Scientist: An aspartate on an exposed strand, flanked by helices, marks this site on the response regulatory domain of Candida albicans transcription factor SKN7.

The target sequence is: HVLLVEDDNVCIQLCRKFLVKYGCSVTVVTDGLNAISTVEHTKYDLVLMDIVMPNLDGATATSVIRSFDTKTPIIAMTGNIEDNDLVTYLQNGMSDILAKPFTKDDLYAILSKHL

The starting binder, a nanobody, is: QVQLQESGGGLVQAGGSLRLSCAASGNIDNIDYMGWYRQAPGKERELVASIFSRGSTNYADSVKGRFTISRDNAKNTVYLQMNSLKPEDTAVYYCAASRRVTGGAYFIGERGMDYWGQGTQVTVSS

How do they meet?

Colleague: The structures and outcomes here are all computed rather than measured, with each effect drawn from comparing predicted interfaces. Numbering runs sequentially along each chain, making your aspartate Asp96. The binder's CDR3 loop lies along that strand, hydrogen bonding to target Asp96, Ile97 and Ala99. Its CDR2 loop meets the target helix bearing Asp83, Leu86 and Val87.

Scientist: What happens with glycine 109 to serine, in the binder's CDR3?

Colleague: The swap is predicted to improve binding and becomes the baseline, the design that the next variant builds on. Glycine bonds to target Asp96 through its backbone alone. Serine keeps that bond, adds one from its hydroxyl, and pairs its backbone with target Ser95. Some packing shifts elsewhere, but a small donor beside the carboxylate probably explains the gain.

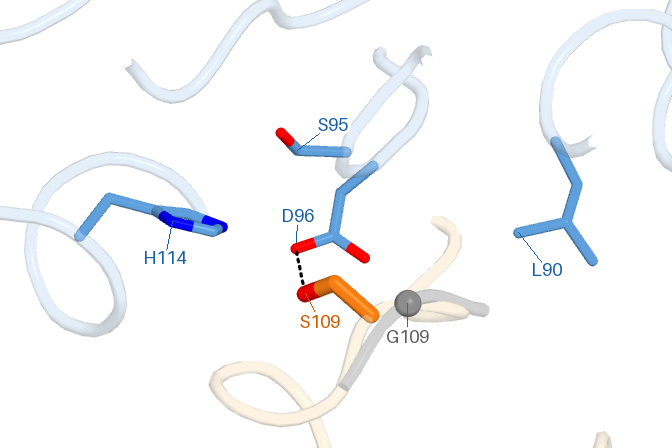
Glycine 109 to serine, with the old residue gray, the new one orange, and target residues including Ser95 and Asp96 blue. The close-ups each come from a single predicted structure, whose polar contacts are dashed; the discussion ignores those that don't recur across predictions.

Scientist: And glycine 104 to arginine, tyrosine 106 to serine, phenylalanine 107 to tyrosine and isoleucine 108 to leucine, all in CDR3?

Colleague: That is a large predicted loss. In the baseline, binder Gly104 bonds to target Ala99 and Asp106, while the other three cover the strand and its surroundings. The variant has no reliable placement, so crowding by arginine and loss of the Tyr106 ring are only possible causes.

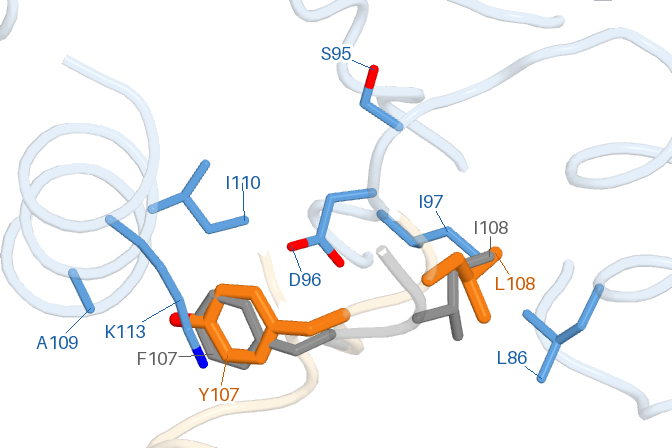
Isoleucine 108 to leucine and phenylalanine 107 to tyrosine, with target Asp96, Ile97 and Ile110.

Scientist: What about serine 53 to isoleucine and asparagine 58 to isoleucine in CDR2, plus alanine 105 to glycine and glycine 112 to phenylalanine in CDR3?

Colleague: It comes out far behind in the prediction. Isoleucine cannot reproduce the hydrogen bond from binder Asn58 to target Gln91, and glycine lacks the methyl that rests on target Ile110. Either could matter, but the new contacts are too uncertain to read.

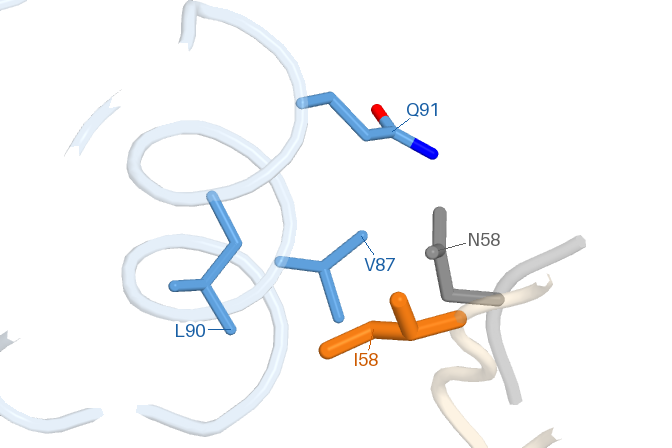
Asparagine 58 to isoleucine, with target Val87, Leu90 and Gln91.

Scientist: Suppose CDR3 takes glycine 103 to leucine, isoleucine 108 to phenylalanine, serine 109 to alanine and arginine 111 to proline?

Colleague: Together they are predicted to destabilize the complex severely, and no convincing arrangement emerges. Alanine removes the hydroxyl that bonds to target Asp96, while proline replaces an arginine lying against target His114 and may distort the loop.

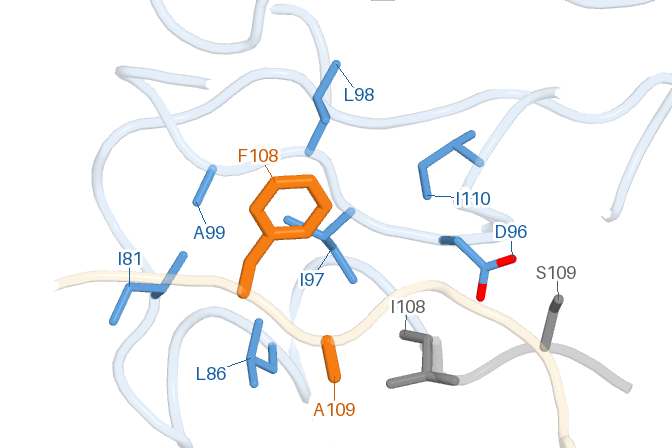
Isoleucine 108 to phenylalanine and serine 109 to alanine, overlaid on the baseline pose, with target Leu86, Asp96 and Ile97.

Scientist: How about phenylalanine 52 to isoleucine and glycine 55 to glutamate in CDR2, with glycine 104 to proline and tyrosine 106 to arginine?

Colleague: The set is predicted to impair binding greatly. Its geometry is unresolved, but proline lacks the backbone amide hydrogen that glycine can donate, and glutamate could repel target Asp83. The binder also gives up the ring covering target Leu86 and Val87.

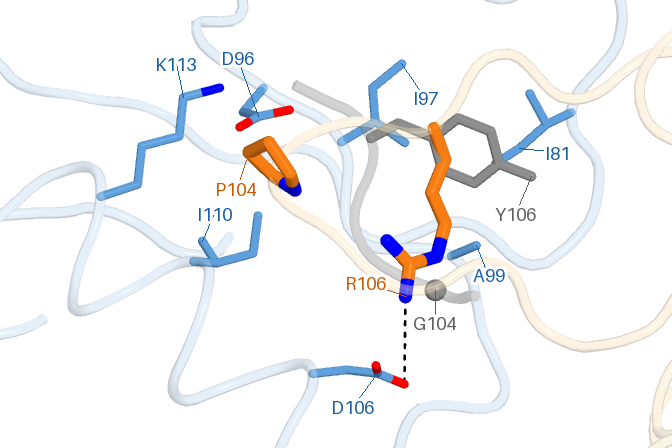
Tyrosine 106 to arginine and glycine 104 to proline, with target Ile81, Ala99 and Asp106.

Scientist: And arginine 54 to serine in CDR2, with glycine 104 to phenylalanine, arginine 111 to asparagine and glycine 112 to histidine?

Colleague: This variant falls well behind in the prediction, without a trustworthy pose. The binder's arginines contact target Asp83 and His114 in the baseline, and shorter residues may not reach. A ring at binder position 104 might also push the backbone away from target Ala99.

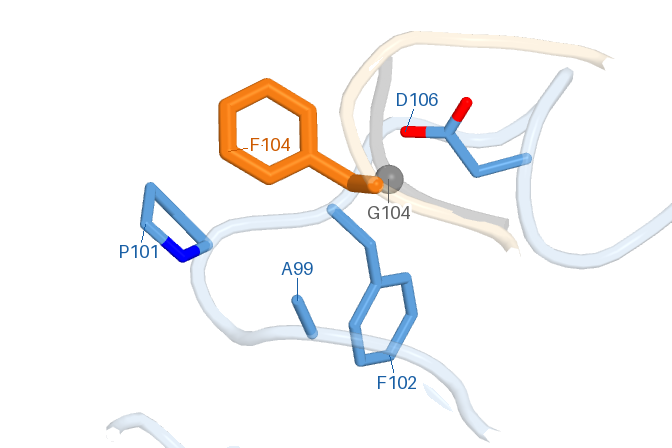
Glycine 104 to phenylalanine, with target Ala99, Pro101, Phe102 and Asp106.

Scientist: What of glycine 55 to arginine, plus alanine 105 to arginine, phenylalanine 107 to asparagine and aspartate 114 to tryptophan in CDR3?

Colleague: A heavy predicted loss follows. Binder Ala105 and Phe107 normally cover target Ile110, which polar replacements probably suit poorly, and tryptophan cannot keep the salt bridge to target Lys113. Where this variant would sit is unclear.

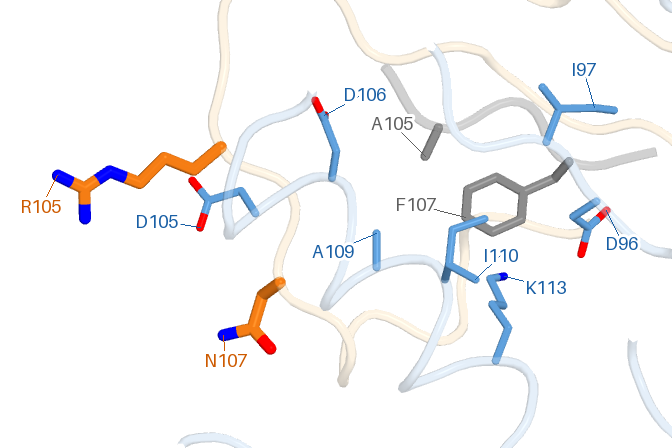
Phenylalanine 107 to asparagine and alanine 105 to arginine, overlaid on the baseline pose, with target Asp106, Ile110 and Lys113.

Scientist: Take serine 56 to asparagine in CDR2, with glycine 104 to serine, isoleucine 108 to valine and aspartate 114 to tyrosine.

Colleague: They are predicted to destabilize the complex markedly, leaving its geometry in doubt. Binder Ser56 bonds to target Asp83 in the baseline, and asparagine may fit differently. Valine offers less surface to target Leu90 and Ile97, and the salt bridge again loses its acid. No single swap can be blamed.

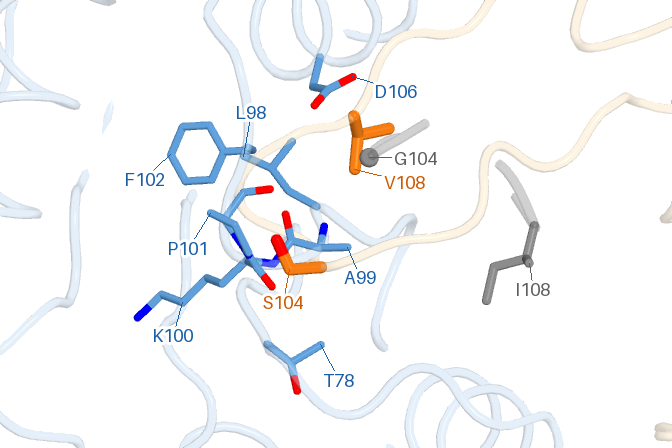
Isoleucine 108 to valine and glycine 104 to serine, overlaid on the baseline pose, with target Leu98, Ala99 and Asp106.

Scientist: What about arginine 54 to lysine and asparagine 58 to tyrosine in CDR2, with valine 101 to threonine and glycine 112 to serine in CDR3?

Colleague: This comes out ahead in the prediction, and all four join Ser109 in the baseline. Binder Tyr58 trades a hydrogen bond to target Gln91 for ring packing across Leu90 and Gln91. Binder Ser112 bonds to target Asp96 and leans on Lys113, both of which glycine only grazes. Lysine keeps arginine's contacts with target Asp83, and threonine just brushes target Ala109. The new ring and the serine hydroxyl are plausible contributors, though neither is isolated.

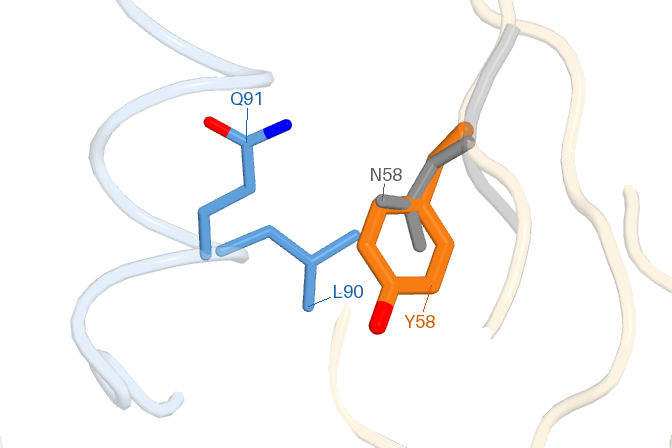
Asparagine 58 to tyrosine, with target Leu90 and Gln91.

Scientist: And tyrosine 33 to isoleucine in CDR1, with serine 53 to arginine, tyrosine 106 to glutamine and phenylalanine 107 to tyrosine?

Colleague: Those swaps are predicted to impair binding sharply. Glutamine keeps the backbone bond to target Ile97 but loses tyrosine's packing against Ile81, Leu86 and Ala99, suggesting that this hydrophobic patch needs filling. Binder Tyr107 still meets target Ile110, while Ile33 and Arg53 make modest contacts. Binder Thr102 also lets go of target Asp105 and Asp106, so the cause may be shared.

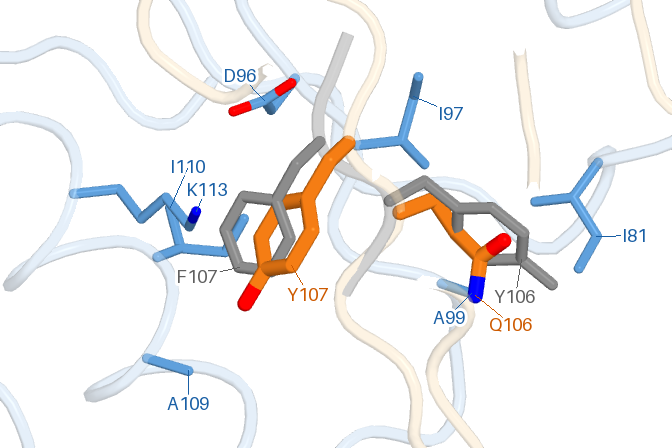
Tyrosine 106 to glutamine and phenylalanine 107 to tyrosine, with target Ile81, Ile97 and Ile110.

Scientist: Within CDR3, how do threonine 102 to serine, glycine 103 to lysine, tyrosine 106 to asparagine and serine 109 to isoleucine fare?

Colleague: They bring a steep predicted loss, with no dependable new contacts. The chemistry looks mismatched: a short polar residue replaces the ring on the hydrophobic patch, and a hydrocarbon replaces the hydroxyl beside target Asp96.

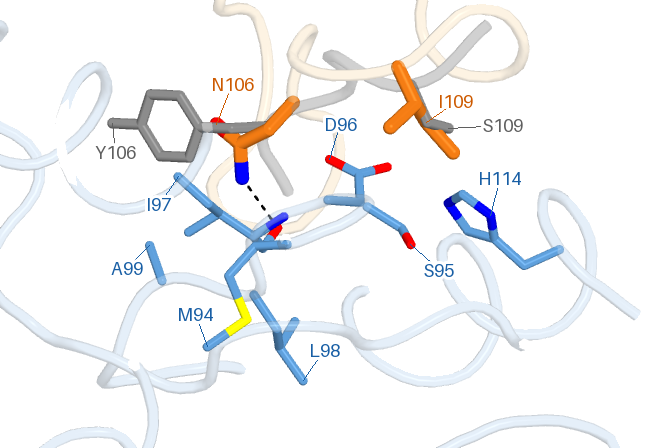
Tyrosine 106 to asparagine and serine 109 to isoleucine, with target Ser95, Asp96 and Ile97.

Scientist: In the same loop, what about alanine 105 to tryptophan, tyrosine 106 to tryptophan, isoleucine 108 to phenylalanine and arginine 111 to leucine?

Colleague: The prediction puts it far behind and cannot place it securely. Three side chains grow where the baseline already fits against target Ile110, Ile97 and Leu90, so crowding is plausible. Leucine also cannot make arginine's side-chain bond to the backbone of target His114.

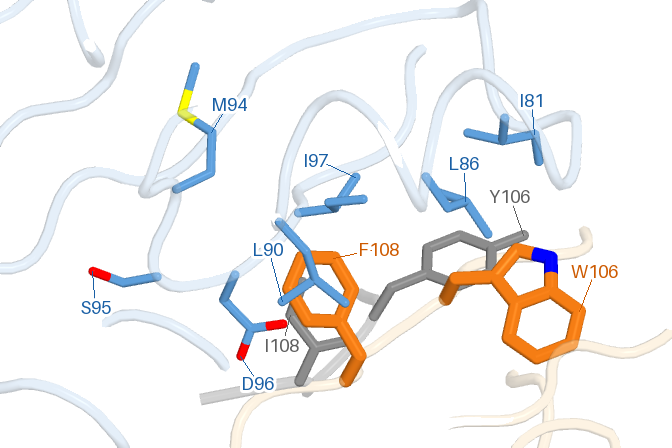
Isoleucine 108 to phenylalanine and tyrosine 106 to tryptophan, with target Ile81, Leu86, Leu90 and Ile97.

Scientist: Across the three loops, consider tyrosine 33 to histidine, serine 53 to glycine, tyrosine 58 to phenylalanine and threonine 102 to glutamine.

Colleague: The predicted loss is large. Binder Phe58 still covers target Leu90 and Gln91, and adds Val87. However, binder Gln102 loses threonine's contacts with target Asp105 and Asp106, His33 has no steady partner, and binder Tyr106 leaves target Leu86. These changes do not clearly explain so big a drop.

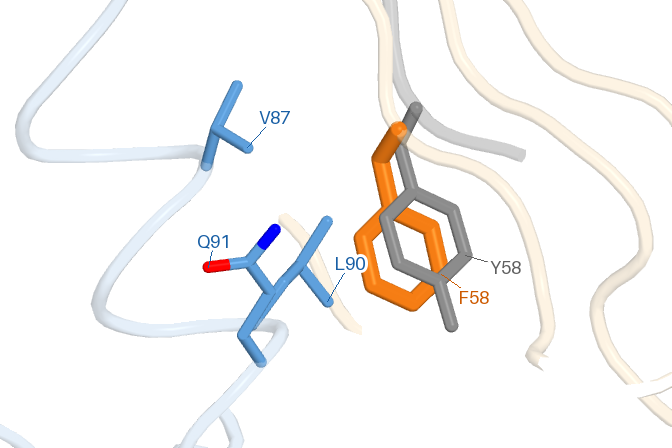
Tyrosine 58 to phenylalanine, with target Val87, Leu90 and Gln91.

Scientist: And aspartate 29 to serine, in CDR1?

Colleague: Predicted binding is essentially unchanged, so the baseline stays. Neither residue makes lasting contact with the target, which probably explains why removing the charge matters little.

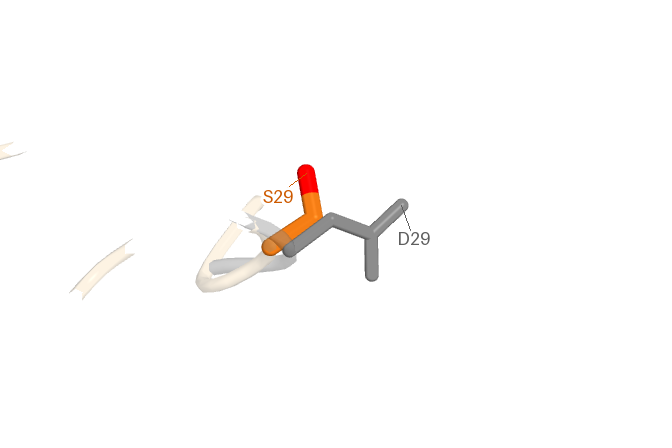
Aspartate 29 to serine, with no target residue near enough to draw.

Scientist: What about aspartate 32 to phenylalanine and methionine 34 to valine in CDR1, lysine 54 to arginine in CDR2, and arginine 99 to leucine in CDR3?

Colleague: They are predicted to stabilize the complex, and all four are kept. Binder Phe32 reaches target Leu86, where aspartate has no steady contact. Binder Arg54 gives up a backbone bond to target Asp83 but forms a salt bridge with Glu82. Binder positions 34 and 99 remain off the interface. The added packing and charge pairing may account for the gain. It comes despite binder Thr102 losing its bond to target Asp106, so that bond seems dispensable.

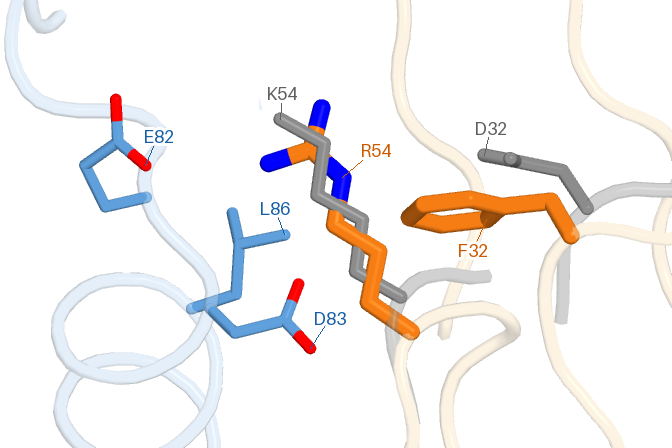
Lysine 54 to arginine and aspartate 32 to phenylalanine, with target Glu82, Asp83 and Leu86.

Scientist: Which design is best overall?

Colleague: That one, which comes out far ahead of the start in the prediction, with moderate confidence in its interface. Its sequence is: QVQLQESGGGLVQAGGSLRLSCAASGNIDNIFYVGWYRQAPGKERELVASIFSRGSTYYADSVKGRFTISRDNAKNTVYLQMNSLKPEDTAVYYCAASLRTTGGAYFISERSMDYWGQGTQVTVSS

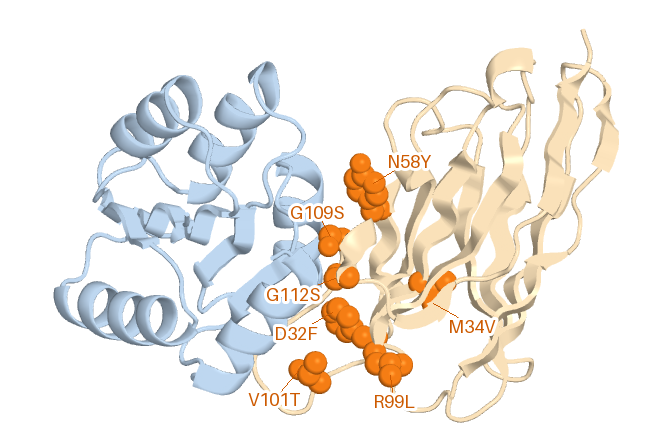
The final complex, with the target pale blue, the binder pale orange, and side chains that differ from the start as orange spheres.

Scientist: So what does this target want from a binder?

Colleague: The predictions favor a CDR3 backbone paired with the target strand from Ser95 to Ala99. On the binder, that goes with small residues at 104 and 105, tyrosine at 106 against target Ile81 and Ile97, phenylalanine at 107 over target Ile110, and isoleucine at 108 beside target Leu90. They also favor small hydroxyl donors at 109 and 112 for target Asp96, and an acid at 114 for target Lys113. Aromatics at binder positions 32, 33, 52 and 58 cover the target helix around Leu86 and Leu90, while binder Arg54 and Ser56 meet its acidic end.

They disfavor variants that add bulk at binder positions 104 and 105 or replace residues 106 to 108, even with similar side chains. Those warnings rest on combined swaps, and only Ser109 has a predicted benefit shown on its own.